A minibinder against a competence protein from Oceanobacillus

The starting design is a 63-residue minibinder that meets its target, a competence protein from Oceanobacillus or possibly one domain of it, through a helix, several strands and their loops.

Target sequence: MEKILLNYTITQNDNALLPGRSTHYDTIVLTSEGKHYVKKPPFDIIKESASKTFLTYEGSTHLIREKLGFKYKVPLPINTALGIYAIPTMSPSHPDCIWLFYHRIESIEDISEESVLNKSNVHFVDGTSLSLTTSCYSLDKQMKRTQQCIDKFDAGQALSY

Starting design: ETNSVLVPMFDPDDPARNARIIAEVRALLEENPDLYISIYDGDEDAEDFKTYLVDPGDLLSLQ

The binder's first helix lies against the target's S115–L117 loop, with R17, R20, I21 and E24 gathered around V116. Near the N-terminus, binder N3 hydrogen bonds to target Y25 and the backbone of R21. The binder loop from E44 to F49 reaches target Y72, K73, M90, T134, S135 and S138, while the binder's strands touch R21, H94, D96, L117 and T133.

All structures and outcomes here come from computation, and none has been measured in an experiment. Each candidate carries one or more replacements in the binder and is compared with the incumbent, the best design up to that point.

1. N3->M/A46->G is strongly disfavored by the calculation. The candidate has no reliable placement on the target. Methionine cannot reproduce the hydrogen bonds from N3 to target Y25 and the R21 backbone, and glycine may loosen the loop where the A46 backbone bonds to target Y72. Either replacement could be responsible.

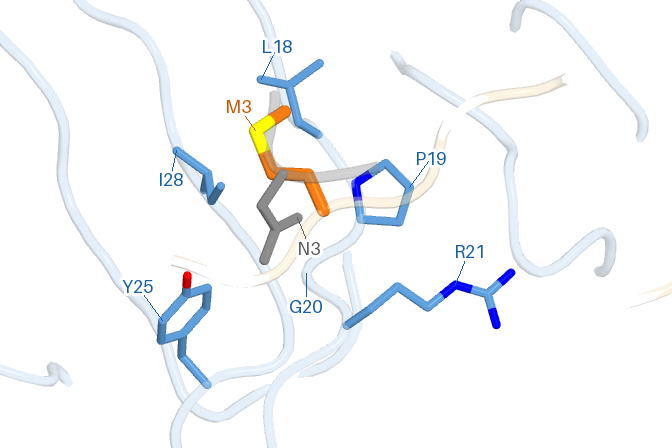
N3->M beside target G20, R21, Y25 and I28, with the old side chain in gray, the new one in orange and target residues in blue. These views use one predicted model apiece and draw its polar contacts as dashes; the discussion ignores those that don't recur across predictions.

2. With F49->Y, the calculation comes down heavily against the candidate. Its pose is too uncertain to interpret. In the incumbent, this loop phenylalanine rests against target M90, so the added hydroxyl may bring unwelcome polarity or bulk to a nonpolar contact.

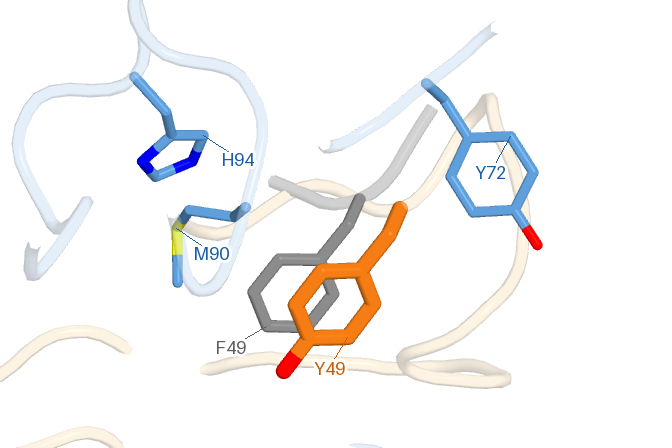
F49->Y with target Y72, M90 and H94.

3. T51->I is sharply disfavored, and no dependable complex emerges. T51, on the third strand, lies against target H94 and D96 and hydrogen bonds to the latter. Isoleucine keeps the branched shape but has no hydroxyl, which suggests that the bond to the carboxylate matters.

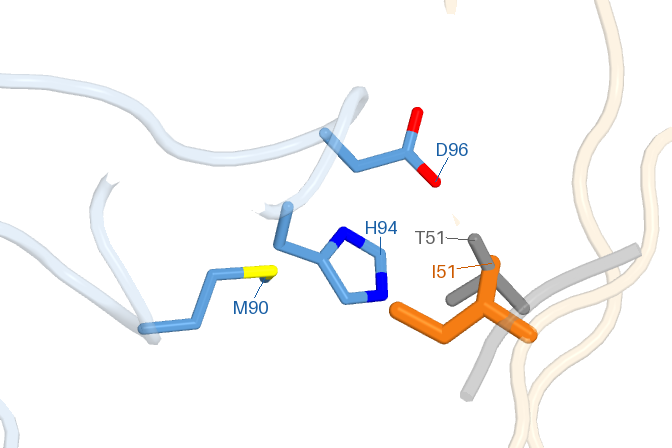
T51->I, overlaid on the incumbent's pose, with target M90, H94 and D96.

4. The calculation strongly disfavors T51->D. Again the binder's position is unresolved. Although polar, a charged aspartate cannot donate a hydrogen bond to target D96 and would be expected to repel it. Both results at this position point to a need for a small donor.

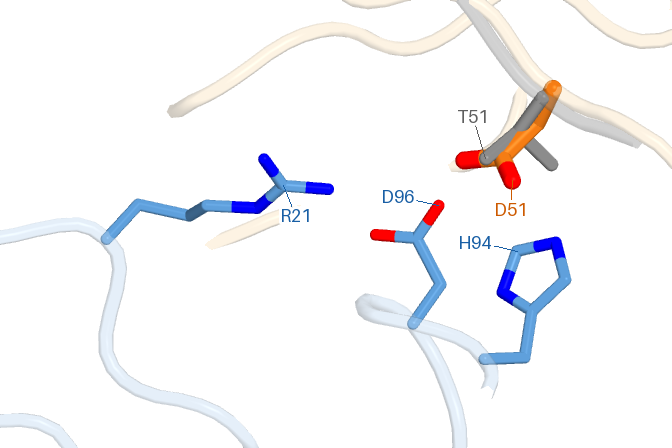
T51->D, overlaid on the incumbent's pose, with target R21, H94 and D96.

5. F49->P is favored by the calculation and becomes the incumbent. Proline keeps the nonpolar contact with target M90 and also meets H94, to which its backbone hydrogen bonds. Nearby, binder D45 exchanges its salt bridge to target K73 and its bond to S138 for a backbone bond to K73 and bonds to S135, while binder E44 leaves target T134. The rigid ring plausibly settles the loop into a better-fitting shape.

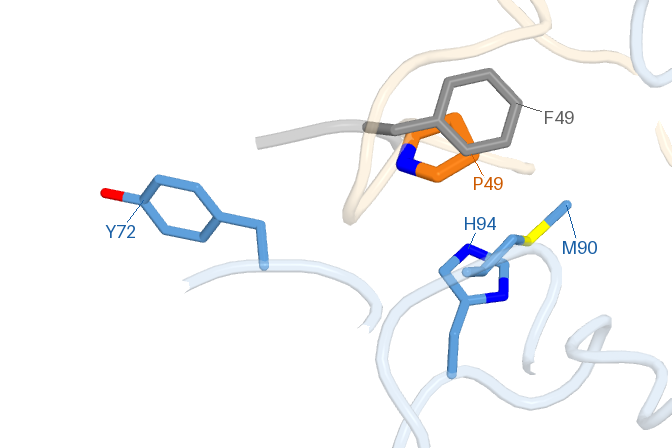
F49->P among target Y72, M90 and H94.

6. E24->V is disfavored by a wide margin and yields no trustworthy pose. From the first helix, E24 lies along target S115, V116 and L117, hydrogen bonding to S115 and the V116 backbone. Valine is shorter and cannot accept these bonds, a likely reason for the loss.

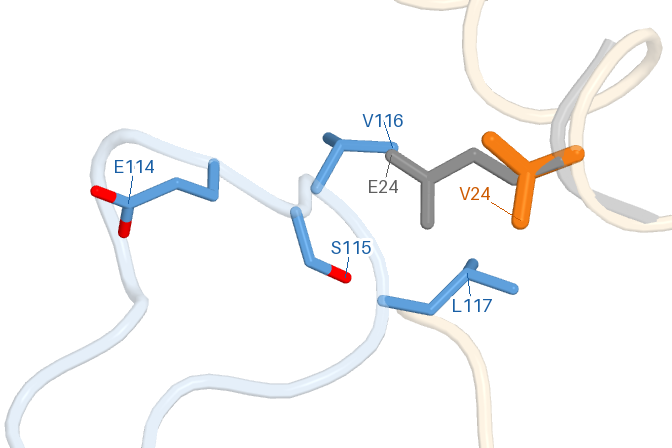
E24->V, overlaid on the incumbent's pose, with target E114, S115, V116 and L117.

7. For T2->L/P49->E, the result is strongly unfavorable, with the binding mode left undefined. T2 only grazes target I28 in the incumbent, whereas P49 engages target M90 and H94. Trading the ring for a flexible, charged chain is the more obvious suspect, but the replacements are not tested separately.

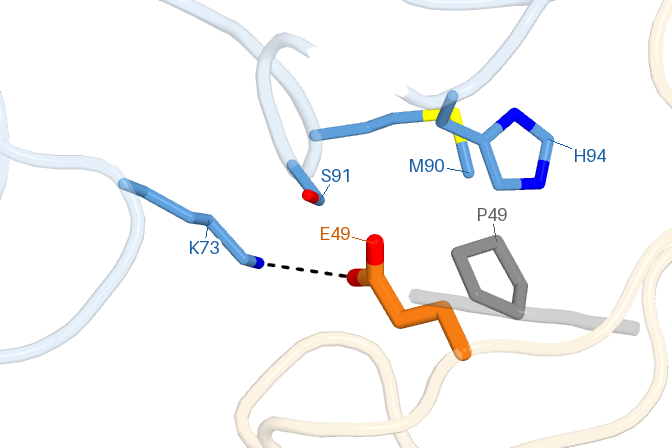
P49->E with target K73, M90, S91 and H94.

8. R17->L is neither favored nor disfavored, so the incumbent keeps R17. Leucine touches target V116 just as arginine does, and binder Y40 gains a contact with target T133. This helix position seems to contribute through its hydrocarbon portion, with little need for the charge.

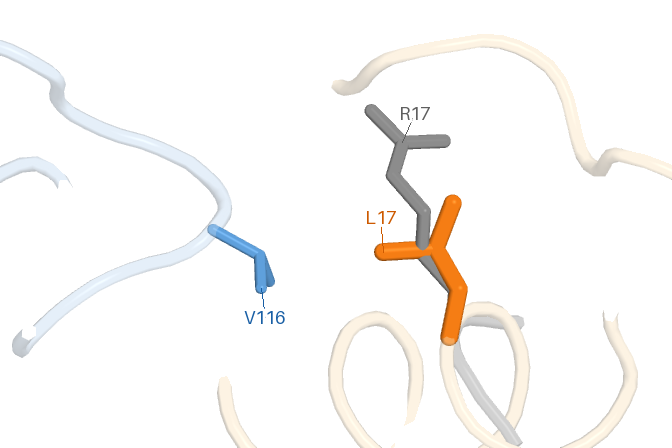
R17->L next to target V116.

9. The calculation weighs heavily against N3->V/I21->S. No clear docking arrangement is found. N3 by now only brushes target I28, while I21 belongs to the helix face covering target V116. Serine would strip nonpolar surface from that face, though valine's share in the result is unknown.

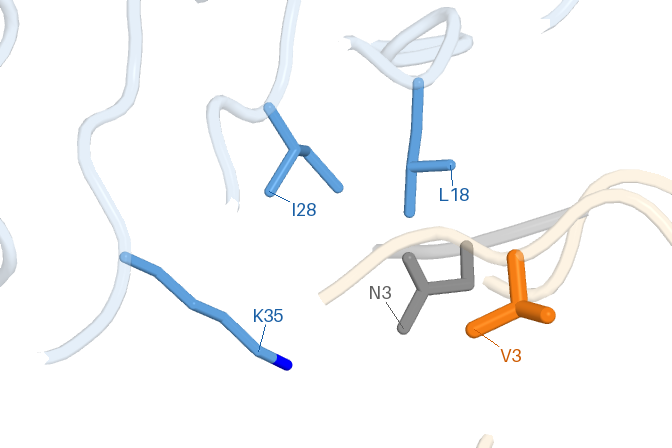
N3->V, overlaid on the incumbent's pose, with target L18, I28 and K35.

10. E24->K is strongly disfavored, leaving the complex poorly defined. Lysine has the length to reach the target's S115–L117 loop, but its amine cannot accept the hydrogen bonds that glutamate can. Together with valine, it suggests that reach and polarity are insufficient without an acceptor.

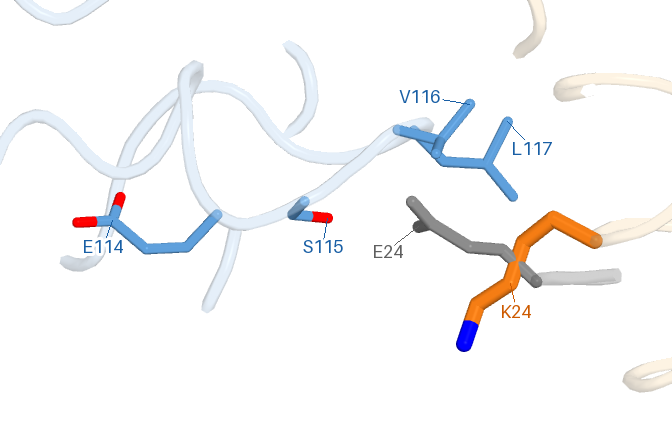
E24->K facing target E114, S115, V116 and L117.

11. E44->D/A46->E is disfavored by the calculation. Both loop positions touch the target only lightly in the incumbent. Afterward, D44 has no lasting contact and E46 merely skims target Y72 and K141. Binder D43 gains a salt bridge to target K119, and binder P8 and Y40 meet target L117 and T133. However, binder E24 loses its hold on target S115 and the V116 backbone, which may outweigh those gains.

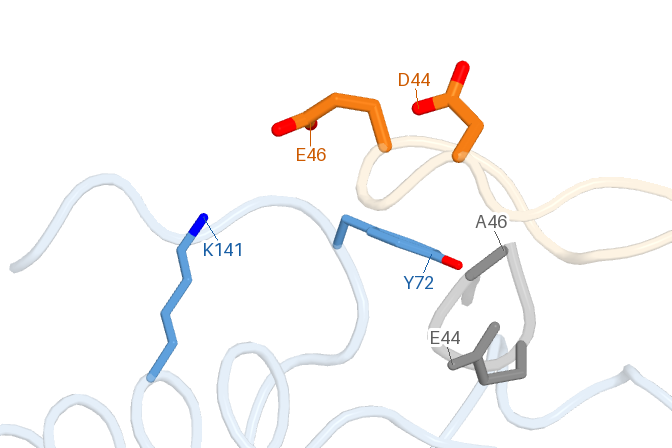
E44->D/A46->E, with the old binder overlaid on the new pose, near target Y72 and K141.

12. The calculation favors N3->D, and this candidate takes over as incumbent. Where asparagine only brushes target I28, aspartate settles against target R21 and Y25 and hydrogen bonds to Y25 and the R21 backbone. This restores bonds seen in the starting design. A carboxylate probably holds them more firmly, being a strong acceptor placed near a positive arginine.

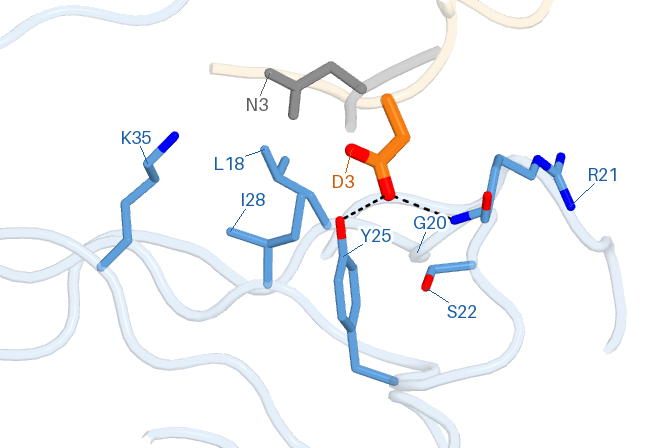
N3->D with target G20, R21, S22, Y25 and I28.

13. T2->P/L53->S is favored and is carried forward as the incumbent. Proline touches target L18 less than threonine does, and position 53 has no steady target contact before or after. The gains lie elsewhere: binder D3 now meets target I28, binder S38 hydrogen bonds to target D96, and binder R17 no longer sits close to the like-charged target K119. An indirect effect on the binder's shape is plausible, but neither replacement can be credited alone.

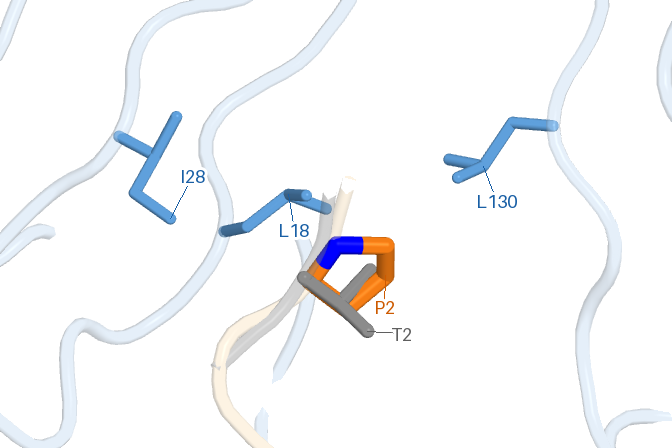
T2->P near target L18, I28 and L130.

14. E24->I is heavily disfavored by the calculation, and the binder finds no convincing seat. Isoleucine might seem suited to target V116 and L117, but like valine and lysine it cannot accept the bonds to S115 and the V116 backbone. That shared deficiency is the simplest explanation for all of them.

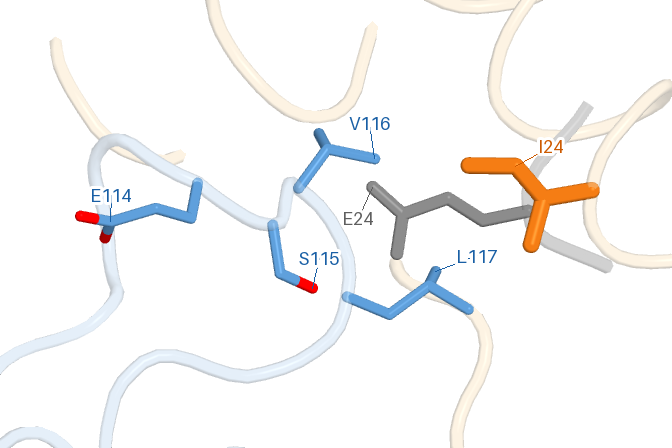
E24->I, overlaid on the incumbent's pose, with target E114, S115, V116 and L117.

15. A46->E, this time alone, is strongly disfavored. Alanine lightly touches target K73, T89 and M90, whereas glutamate only grazes K73 and forms no salt bridge. Binder D3 and S4 even gain contacts with target G20 and R21. The contacts do not explain so large a loss.

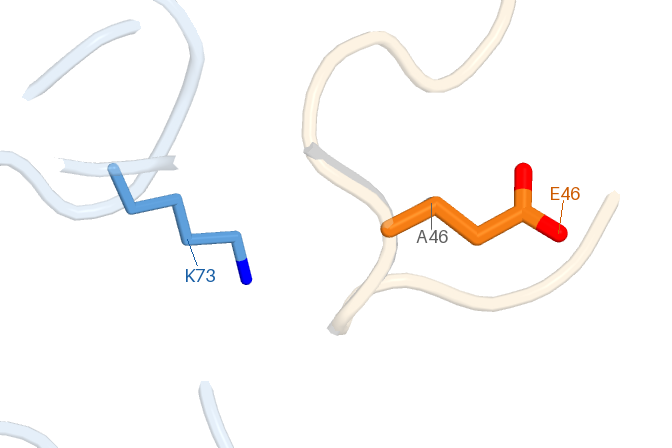
A46->E beside target K73.

16. I21->F meets a strongly unfavorable calculation, with no credible pose. Isoleucine fits against target V116, and a broad aromatic ring may crowd that contact or disturb the helix face. With the earlier serine candidate, this hints that both size and nonpolar character matter.

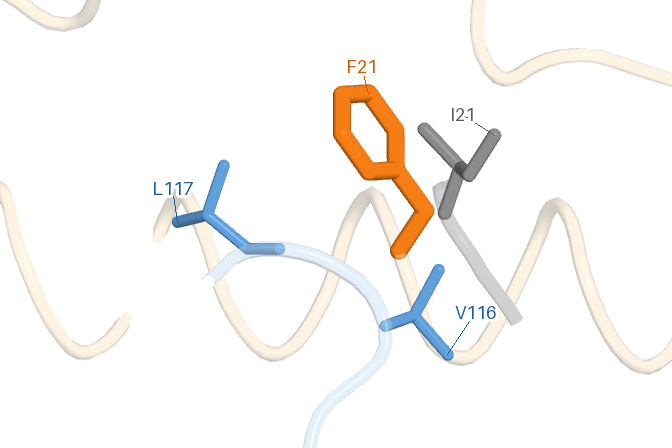
I21->F with target V116 and L117.

17. The calculation disfavors E44->N. Glutamate now lies against target K119 and T133. Asparagine trades those contacts for a hydrogen bond to the T133 backbone, and binder R17 again approaches target K119. Losing both reach and a negative charge near that lysine probably costs more than the new bond returns.

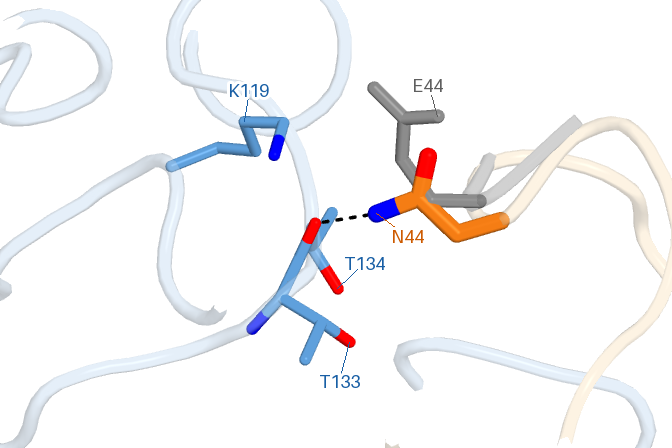
E44->N with target K119, T133 and T134.

18. Y36->M is disfavored, and the incumbent stands. Methionine still contacts target R21 from the second strand, but the bond between binder S38 and target D96 disappears. A flat aromatic ring may support the arginine, and position the strand, better than a flexible chain.

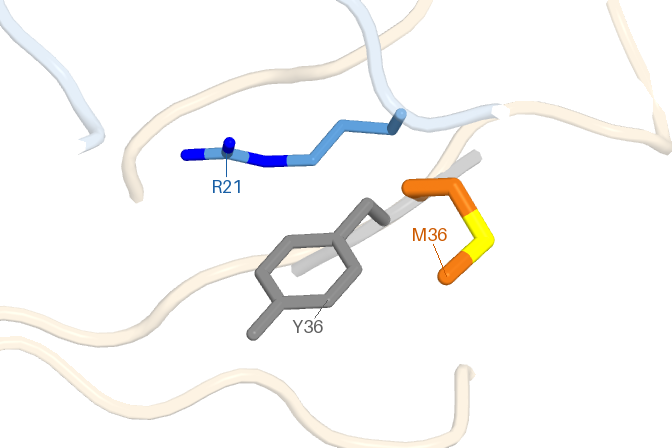
Y36->M against target R21.

The best design overall is candidate 13, which carries T2->P/N3->D/F49->P/L53->S. The calculation favors it strongly over the starting design, and its interface is predicted with confidence.

Final design: EPDSVLVPMFDPDDPARNARIIAEVRALLEENPDLYISIYDGDEDAEDPKTYSVDPGDLLSLQ

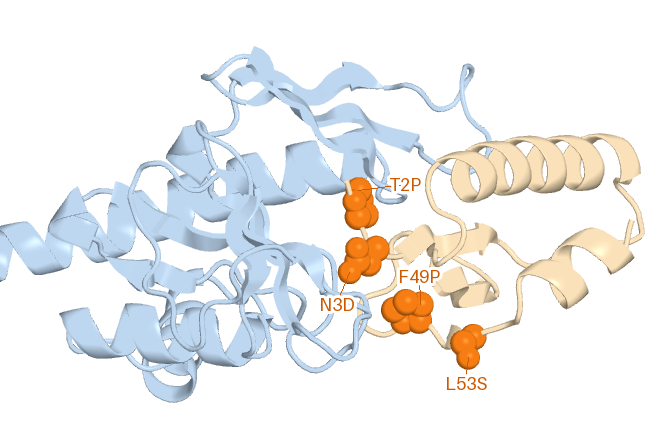
The whole final complex, with the target in pale blue, the binder in pale orange and side chains that differ from the start as orange spheres.

For this target, the predictions favor well-placed hydrogen bonds supported by compact nonpolar contacts. At the target's S115–L117 loop, they favor glutamate at binder position 24 as an acceptor and isoleucine at 21 against V116, while position 17 tolerates either arginine or leucine. At target R21 and Y25, they favor aspartate at binder position 3, with tyrosine at 36 alongside the arginine. Target M90 and H94 are best met by proline at 49, and target D96 by a small hydroxyl donor, T51, joined by S38. In the binder's loop, the predictions favor keeping E44 near target K119 and a small alanine at 46. D45 and E47 also bond to the target, at S135 and S91, but are not varied.

The replacements to avoid, by these predictions, are nonpolar or positive side chains at 24, a nonpolar or acidic one at 51, an aromatic ring at 21, tyrosine at 49, glutamate at 46, asparagine at 44 and methionine at 36.